# Mutations in a nanobody modelled against a Desulfovibrionaceae protein

The target was the dinitrogenase iron-molybdenum cofactor biosynthesis domain-containing protein from Desulfovibrionaceae.

Target sequence: MSHRLLIPLFNDDVAPRFDLATDVMLVKISSDNKLHERIIVLPQASADDLCALATSDNTHAVICGGIDDEHYQYLVWKGIKILDDVIGPVEKVLAAYKTGKLTAGINFHATPVSFS

Starting nanobody, numbered sequentially: QVQLVESGGGLVQAGGSLRLSCAASGSTFSNYDMGWYRQAPGKQRELVAAISSSGKTNYGDFVKGRFTISRGNAKNTVYLQMNSLSVEDTAVYYCAADDPEVFYADDDYWGQGTQVTVSS

Predicted complex (target, then binder):
């Protein structure tokens, strides 16, 4: 079946702090690898509410920045995969996820070296 | 509208096999992804197997090659062949359908479930 991602956002990036995000991207990835996205805005930042949303939306994996240990262990206990300490634009993050190249701790804001 | 009816559940000894069937109704069903989920008491529902309208399959990690999903195009039926069953496979097994072009979680269709019980 399709599976779902939850990605806390800050502007166009993965949110640096899980507990401070108010914008949340919900992603549905179909069995044929098509993506559908929906942005939800929380009335206020809440790590508890993000965890509740992840469980109620049948989330397969959470992709986030920094997350405290209590909420990390809660998601693990609920059987939700976590790719934490991710830094960079959500567009690049999703592209890496689709190709199996996304890992916890990846930083897409590292300065590229240009050679001419 | 799509309606899903599971059959083939029951009691089986460890090491045994069962074949679950899911009959679907609805003229648009051929476009849907189909799958099997299971839920044991006190645990979250988890994916067992999925098959797309094009026949592409996906399995939960715990399946380890023991189960096979298949789809009868002419019969609007999805099957789950379960081999080498163990006590950990005891759960209610649900058939599900999903329109891959629609985001809404409430557009997923679920059967009422069939109990599978594996005894040692």
């Amino acid at each position: 079946m399709s599976h779902r991602l939850l990605i806390p956002l800050f502007n166009d990036d993965v949110a640096p702090r899980f507990d401070l995000a108010t914008d949340v991207m919900l992603v549905k990835i179909s069995s044929d690898n098509k993506l559908h996205e929906r942005i939800i805005v929380l009335p206020q930042a809440s790590a508890d509410d993000l965890c509740a949303l992840a469980t109620s939306d049948n989330t397969h994996a959470v992709i986030c920045g920094g997350i405290d240990d209590e909420h990390y262990q809660y998601l693990v206990w609920k059987g939700i995969k976590i790719l934490d300490d991710v830094i960079g634009p959500v567009e690049k993050v999703l592209a890496a996820y689709k190709t199996g190249k996304l890992t916890a701790g990846i930083n897409f804001h590292a300065t590229p070296v240009s050679f001419s | 509208q799509v309606q899903l009816v599971e059959s083939g559940g029951g009691l089986v000894q460890a090491g045994g096999s069962l074949r679950l069937s899911c009959a679907a109704s609805g003229s648009t069903f051929s476009n849907y992804d189909m799958g099997w989920y299971r839920q044991a008491p006190g645990k979250q529902r988890e994916l067992v197997a999925a098959i797309s309208s094009s026949g592409k399959t996906n399995y939960g990690d715990f399946v380890k090659g023991r189960f096979t999903i298949s789809r009868g195009n002419a019969k609007n039926t999805v099957y789950l062949q379960m081999n080498s069953l163990s006590v950990e496979d005891t759960a209610v097994y649900y058939c599900a359908a999903d329109d891959p072009e629609v985001f809404y979680a409430d557009d997923d269709y679920w059967g009422q479930g069939t109990q599978v019980t594996v005894s040692s």

All structures and binding effects were computed rather than measured, and may be mistaken.

## Serine 54 to arginine, aspartate 98 to glycine, phenylalanine 103 to leucine

Predicted affinity fell relative to the starting design, which served as the initial reference. The mutations added positive charge to the binder's CDR2 loop and removed an acid and an aromatic ring from CDR3. Neither design could be placed reliably on the target, so contacts could not explain the fall.

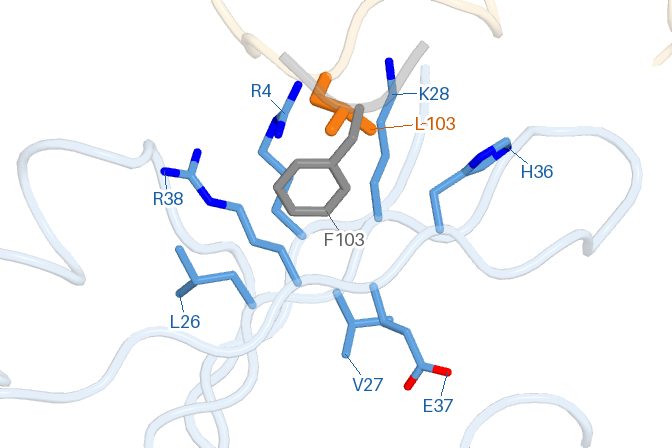
Phenylalanine 103 to leucine, with the old side chain gray, the new one orange and target residues, including Leu26, Lys28 and His36, blue. Only one of the repeated predictions is pictured each time, with dashes for its possible hydrogen bonds; the description keeps to bonds found in a majority of the models.

## Alanine 50 to threonine, serine 54 to threonine

These CDR2 mutations lowered predicted affinity. Both replaced a small side chain with a branched one, but the binding geometry remained uncertain and offered no explanation.

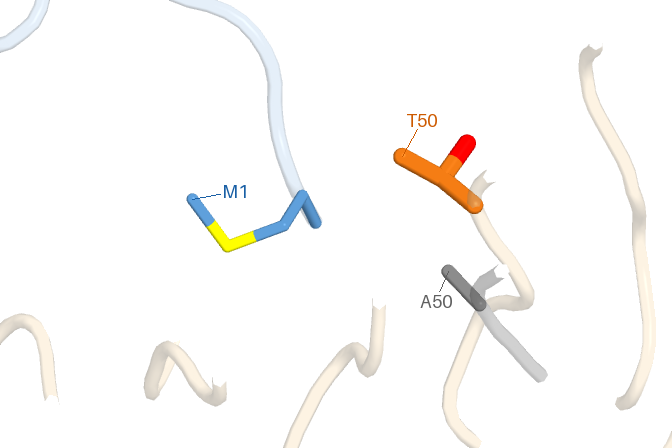
Alanine 50 to threonine, beside target Met1.

## Serine 52 to alanine, phenylalanine 103 to valine

This variant's predicted affinity fell below that of the start. It lacked a hydroxyl in CDR2 and a ring in CDR3, and without a dependable model of the complex neither loss could be interpreted.

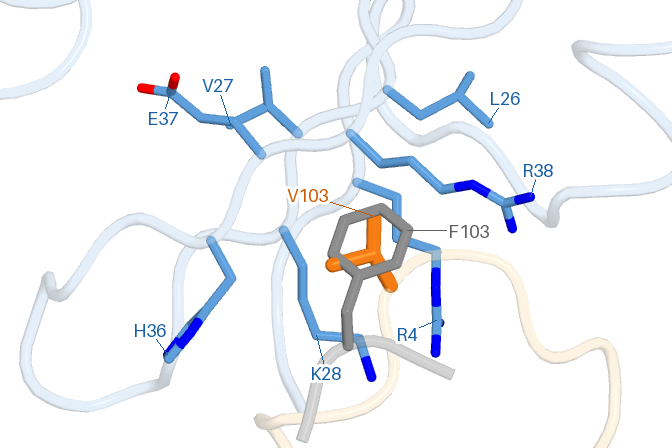
Phenylalanine 103 to valine, near target Leu26, Lys28 and His36.

## Aspartate 33 to glutamate, tyrosine 104 to glycine

Predicted affinity rose, and the variant became the reference. A defined interface appeared: Glu33 in CDR1 lay against target Met1 and Ser30 and hydrogen-bonded to the backbone and side chain of target Ser31. In CDR3, the Gly104 backbone hydrogen-bonded to target Asp57. Glutamate's longer reach and glycine's flexibility may both have helped, but this variant did not separate them.

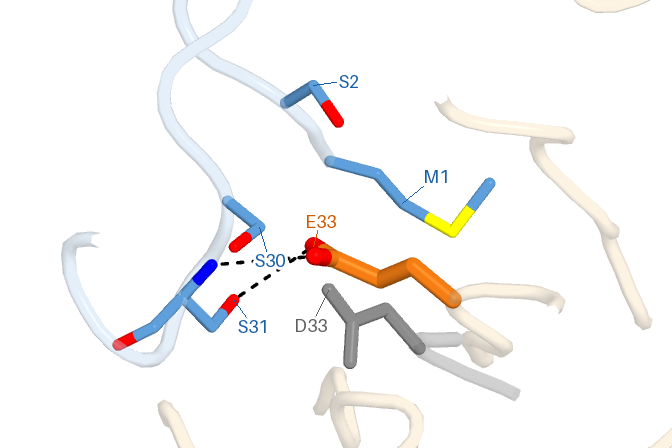
Aspartate 33 to glutamate, with target Met1, Ser2, Ser30 and Ser31.

## Serine 52 to isoleucine

The single mutation brought a fall in predicted affinity. Ser52 in CDR2 had rested against the target's loop residues Ser31 and Asp32, whereas the variant had no reliable placement. A bulky, branched side chain probably fitted poorly against this polar loop.

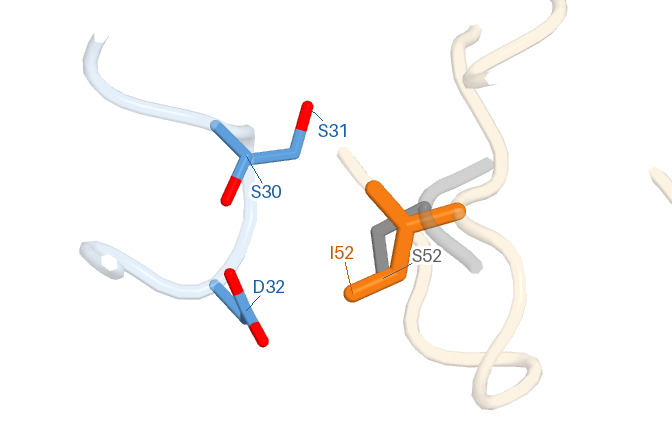
Serine 52 to isoleucine, near target Ser30, Ser31 and Asp32.

## Aspartate 98 to glutamate, proline 100 to leucine

Together these CDR3 mutations raised predicted affinity, and both were kept. Asp98 had touched target Met1, hydrogen-bonded to target Ser2 and formed salt bridges with target Arg4 and Lys28. Glu98 preserved all of this, and also packed against Ser2 and hydrogen-bonded to its backbone.

Pro100 had met only His36 on the target, while Leu100 also covered Lys28 and Ser30. Either longer side chain could have contributed by filling out the interface.

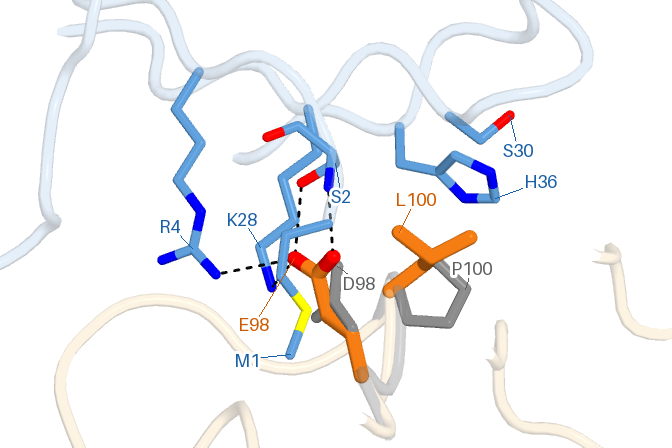
Aspartate 98 to glutamate and proline 100 to leucine, with target Ser2, Arg4, Lys28, Ser30 and His36.

## Aspartate 108 to leucine

A rise in predicted affinity made this variant the reference. Asp108 in CDR3 had packed against target Met1, but Leu108 only grazed target Met1 and Arg4. Elsewhere, binder Ala50 gained contact with Met1, and binder Tyr37 lost its hydrogen bond to the Met1 backbone. These shifts did not clearly explain the gain.

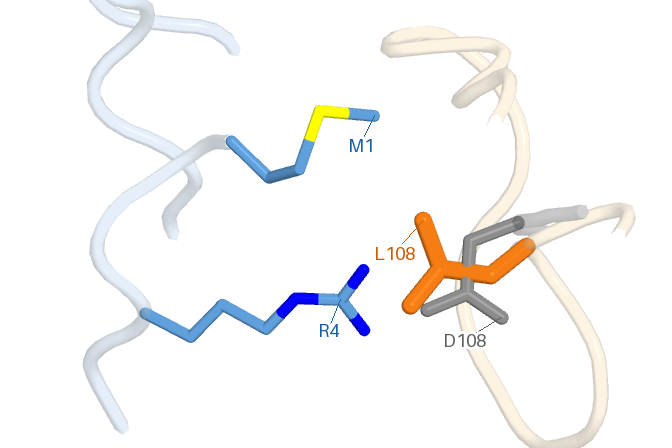
Aspartate 108 to leucine, beside target Met1 and Arg4.

## Valine 102 to isoleucine

Predicted affinity was essentially unchanged, and the reference kept valine. Both residues hydrogen-bonded to target Lys28 through the CDR3 backbone, which probably explained why an extra side-chain carbon mattered so little.

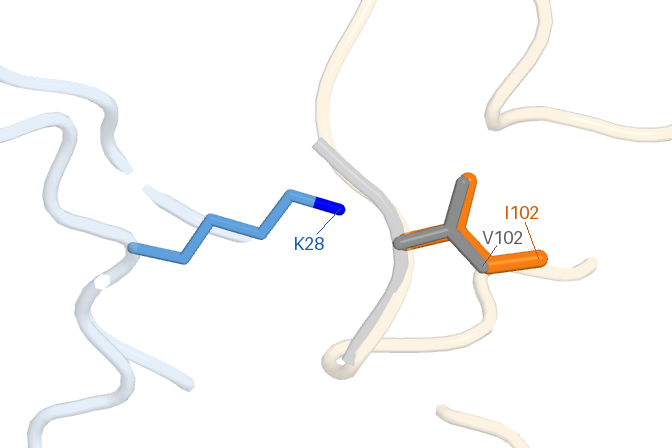
Valine 102 to isoleucine, with target Lys28.

## Glutamate 33 to aspartate, phenylalanine 103 to leucine

Predicted affinity fell sharply, and the complex could no longer be modelled with confidence. In the reference, Glu33 hydrogen-bonded to target Ser31, and Phe103 lay across the target's strands at Leu26, Val27, Lys28, His36, Glu37 and Arg38. A shorter acid might have missed the serine, and leucine might have covered the strands less well than a flat ring. Their shares of the loss were unknown.

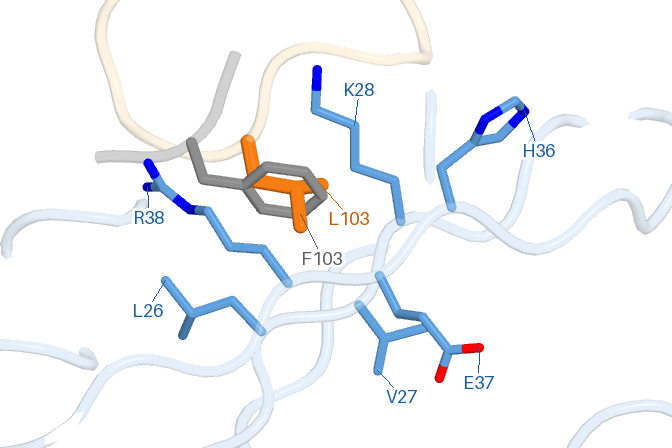
Phenylalanine 103 to leucine, with target Leu26 to Lys28 and His36 to Arg38.

## Aspartate 99 to threonine

This CDR3 mutation reduced predicted affinity. The residue's backbone hydrogen bond to target Lys28 survived, but the binder lost the Glu98 salt bridge to that lysine, the Gly104 bond to target Asp57 and the Ala50 contact with target Met1. This suggested that Asp99 helped hold the loop in position.

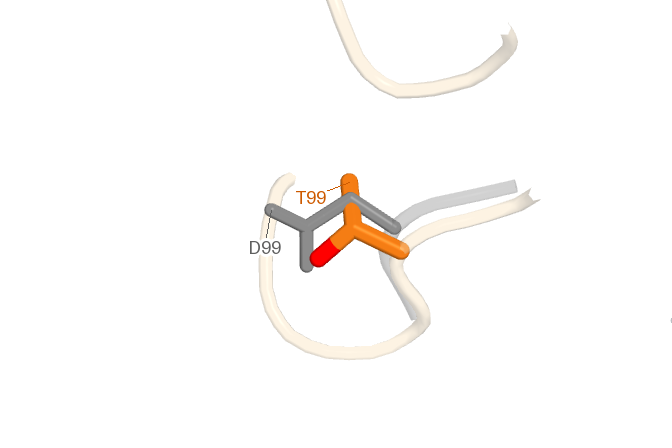
Aspartate 99 to threonine, with no target residue near enough to be drawn.

## Glutamate 98 to aspartate, phenylalanine 103 to methionine

The pair produced a large fall in predicted affinity. Asp98 retained its bonds to target Ser2 and Lys28, but lost the salt bridge to target Arg4 and the packing against target Met1 and Ser2. Met103 touched the same residues as phenylalanine, and binder Ser52 exchanged packing for a hydrogen bond with target Asp32.

The visible losses lay mainly at position 98. However, aspartate had reached Arg4 in an earlier reference, and flexible methionine may also have been a poor substitute for the ring.

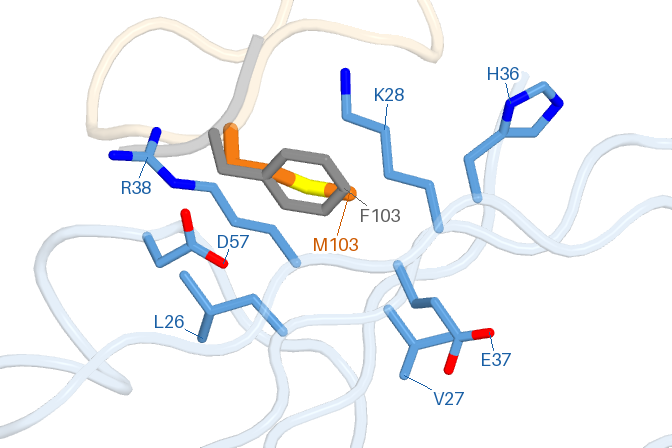
Phenylalanine 103 to methionine, near target Leu26, Lys28, His36 and Arg38.

## Glutamate 98 to arginine, alanine 105 to valine

Predicted affinity fell steeply, leaving no dependable binding geometry. Arginine put a positive charge where Glu98 had paired with target Arg4 and Lys28, making repulsion a likely cause. Ala105 in CDR3 had only brushed target Ser56, although an effect of valine could not be excluded.

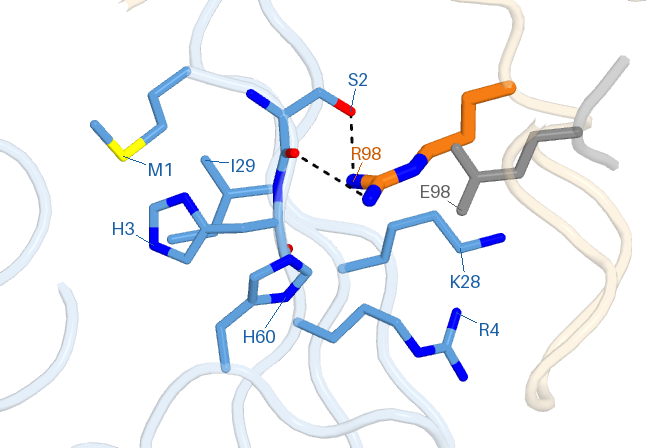
Glutamate 98 to arginine, among target residues including Met1, Ser2, Arg4 and Lys28.

## Glutamate 33 to aspartate, asparagine 58 to glycine

With these mutations, predicted affinity fell far below the reference. Asp33 lost the hydrogen bonds to target Ser31 and scarcely reached it or target Met1 and Ser30, consistent with a side chain that was too short. Binder Tyr37 also stopped packing against Met1. Gly58 gave up only a marginal contact with Ser31, but could have loosened CDR2.

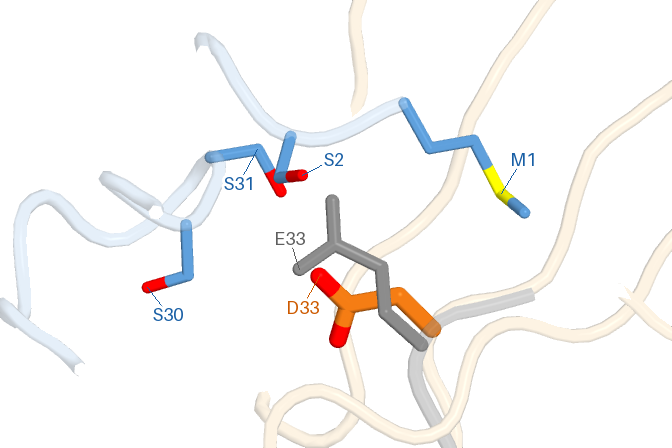
Glutamate 33 to aspartate, with target Met1, Ser2, Ser30 and Ser31.

## Glycine 35 to phenylalanine, glutamate 98 to asparagine, alanine 105 to histidine

The triple mutation lowered predicted affinity greatly, and the binder's placement became uncertain. Neutral asparagine could not replace the Glu98 salt bridges to target Arg4 and Lys28. Gly35 in CDR1 and Ala105 in CDR3 had lightly touched target Met1 and Ser56, respectively, so their larger replacements may also have caused crowding.

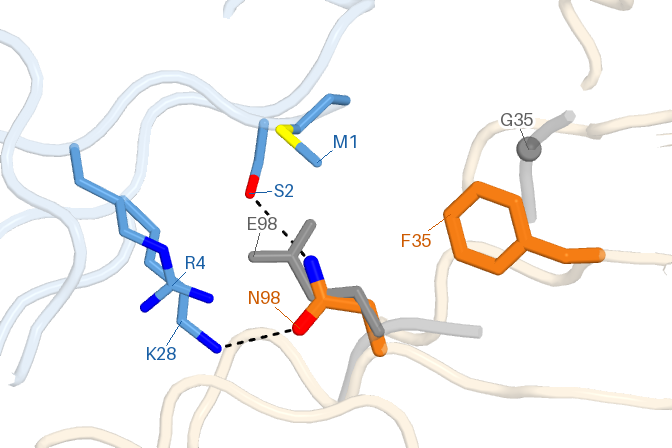
Glutamate 98 to asparagine and glycine 35 to phenylalanine, near target Met1, Ser2, Arg4 and Lys28.

## Glutamate 33 to aspartate, leucine 108 to asparagine

Predicted affinity fell in this variant. Asp33 again lacked the hydrogen bonds to target Ser31 and merely grazed target Ser30, while Asn108 kept leucine's faint contacts. Binder Tyr37 gained a hydrogen bond to the target's Met1 backbone, but binder Ala50 lost contact with Met1 and binder Ser54 lost its bond to target Asp32. The shorter acid seemed the likelier cause, though it was not tested alone.

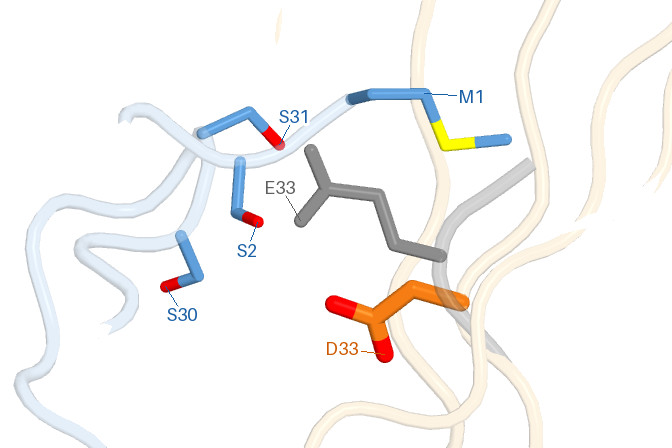
Glutamate 33 to aspartate, beside target Met1, Ser2, Ser30 and Ser31.

## Serine 52 to alanine, lysine 56 to glycine, alanine 97 to valine

Predicted affinity rose, and all three mutations entered the reference. In CDR2, Ala52 packed against target Asp32 as serine had, while Gly56 replaced lysine's packing there with glancing contacts to target Ser31 and Asp32. Val97 in CDR3, like alanine, hardly reached target Met1.

Binder Tyr37 regained its hydrogen bond to the Met1 backbone, whereas binder Leu100 lost contact with target Lys28 and binder Glu101 lost a hydrogen bond to target His36. These mixed changes neither explained the rise nor singled out a mutation.

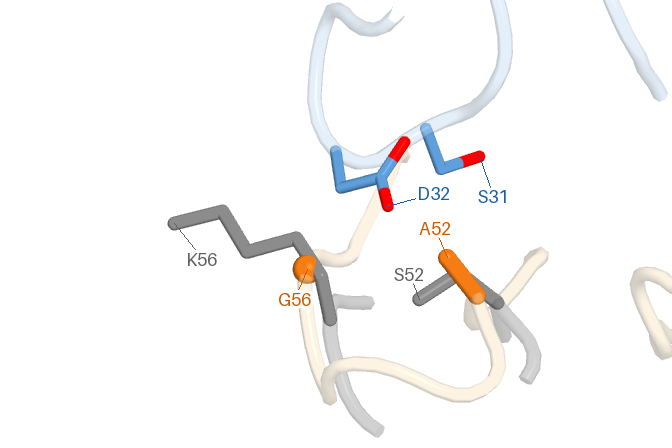
Serine 52 to alanine and lysine 56 to glycine, with target Ser31 and Asp32.

## Glycine 56 to lysine, glutamate 98 to threonine

A large fall in predicted affinity followed, with no reliable model of the complex. Lys56 had been compatible with a defined interface in earlier references, which pointed toward position 98. Short, uncharged threonine could not reproduce glutamate's salt bridges to target Arg4 and Lys28.

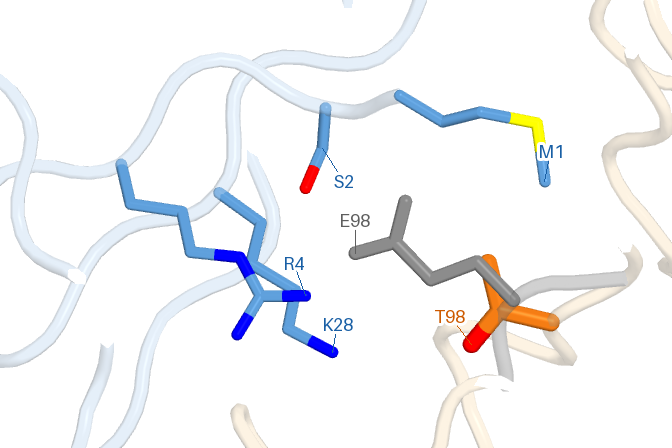
Glutamate 98 to threonine, overlaid on the earlier design's pose, with target Met1, Ser2, Arg4 and Lys28.

## The best design and what the target favored

The best design was the reference that introduced Ala52, Gly56 and Val97, and it also carried Glu33, Glu98, Leu100, Gly104 and Leu108 from earlier variants. Its predicted affinity was far above that of the start, and its interface was modelled with confidence.

Final sequence: QVQLVESGGGLVQAGGSLRLSCAASGSTFSNYEMGWYRQAPGKQRELVAAIASSGGTNYGDFVKGRFTISRGNAKNTVYLQMNSLSVEDTAVYYCAVEDLEVFGADDLYWGQGTQVTVSS

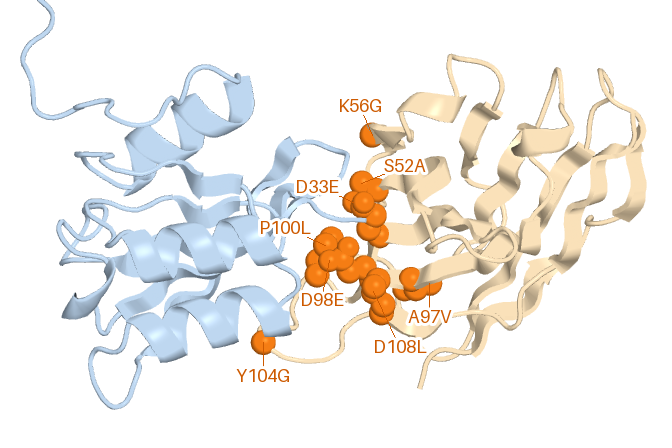
The final complex, with the target pale blue, the binder pale orange and side chains that differ from the start as orange spheres.

The predictions favored long acidic side chains at two binder positions: Glu98, pairing with target Arg4 and Lys28 and bonding to Ser2, and Glu33, reaching target Ser31. They also favored aromatic Phe103 across the target's strands, with hydrophobic Leu100 against target Ser30 and His36. These preferences were inferred from contacts and combined mutations.

Supporting hydrogen bonds ran from the CDR3 backbone, linking Asp99 and Val102 to target Lys28, Glu101 to target Arg38 and Gly104 to target Asp57. Binder Asp107 added salt bridges to target Arg4 and Lys28. Framework Tyr37 and CDR2 Ala50 met target Met1, and the binder's small Ala52 and Ser54 met target Asp32.

On these predictions, the changes to avoid in the binder were shortening Glu33, shortening Glu98 or removing its negative charge, exchanging Phe103 for a nonaromatic residue, and introducing isoleucine at 52 or threonine at 99.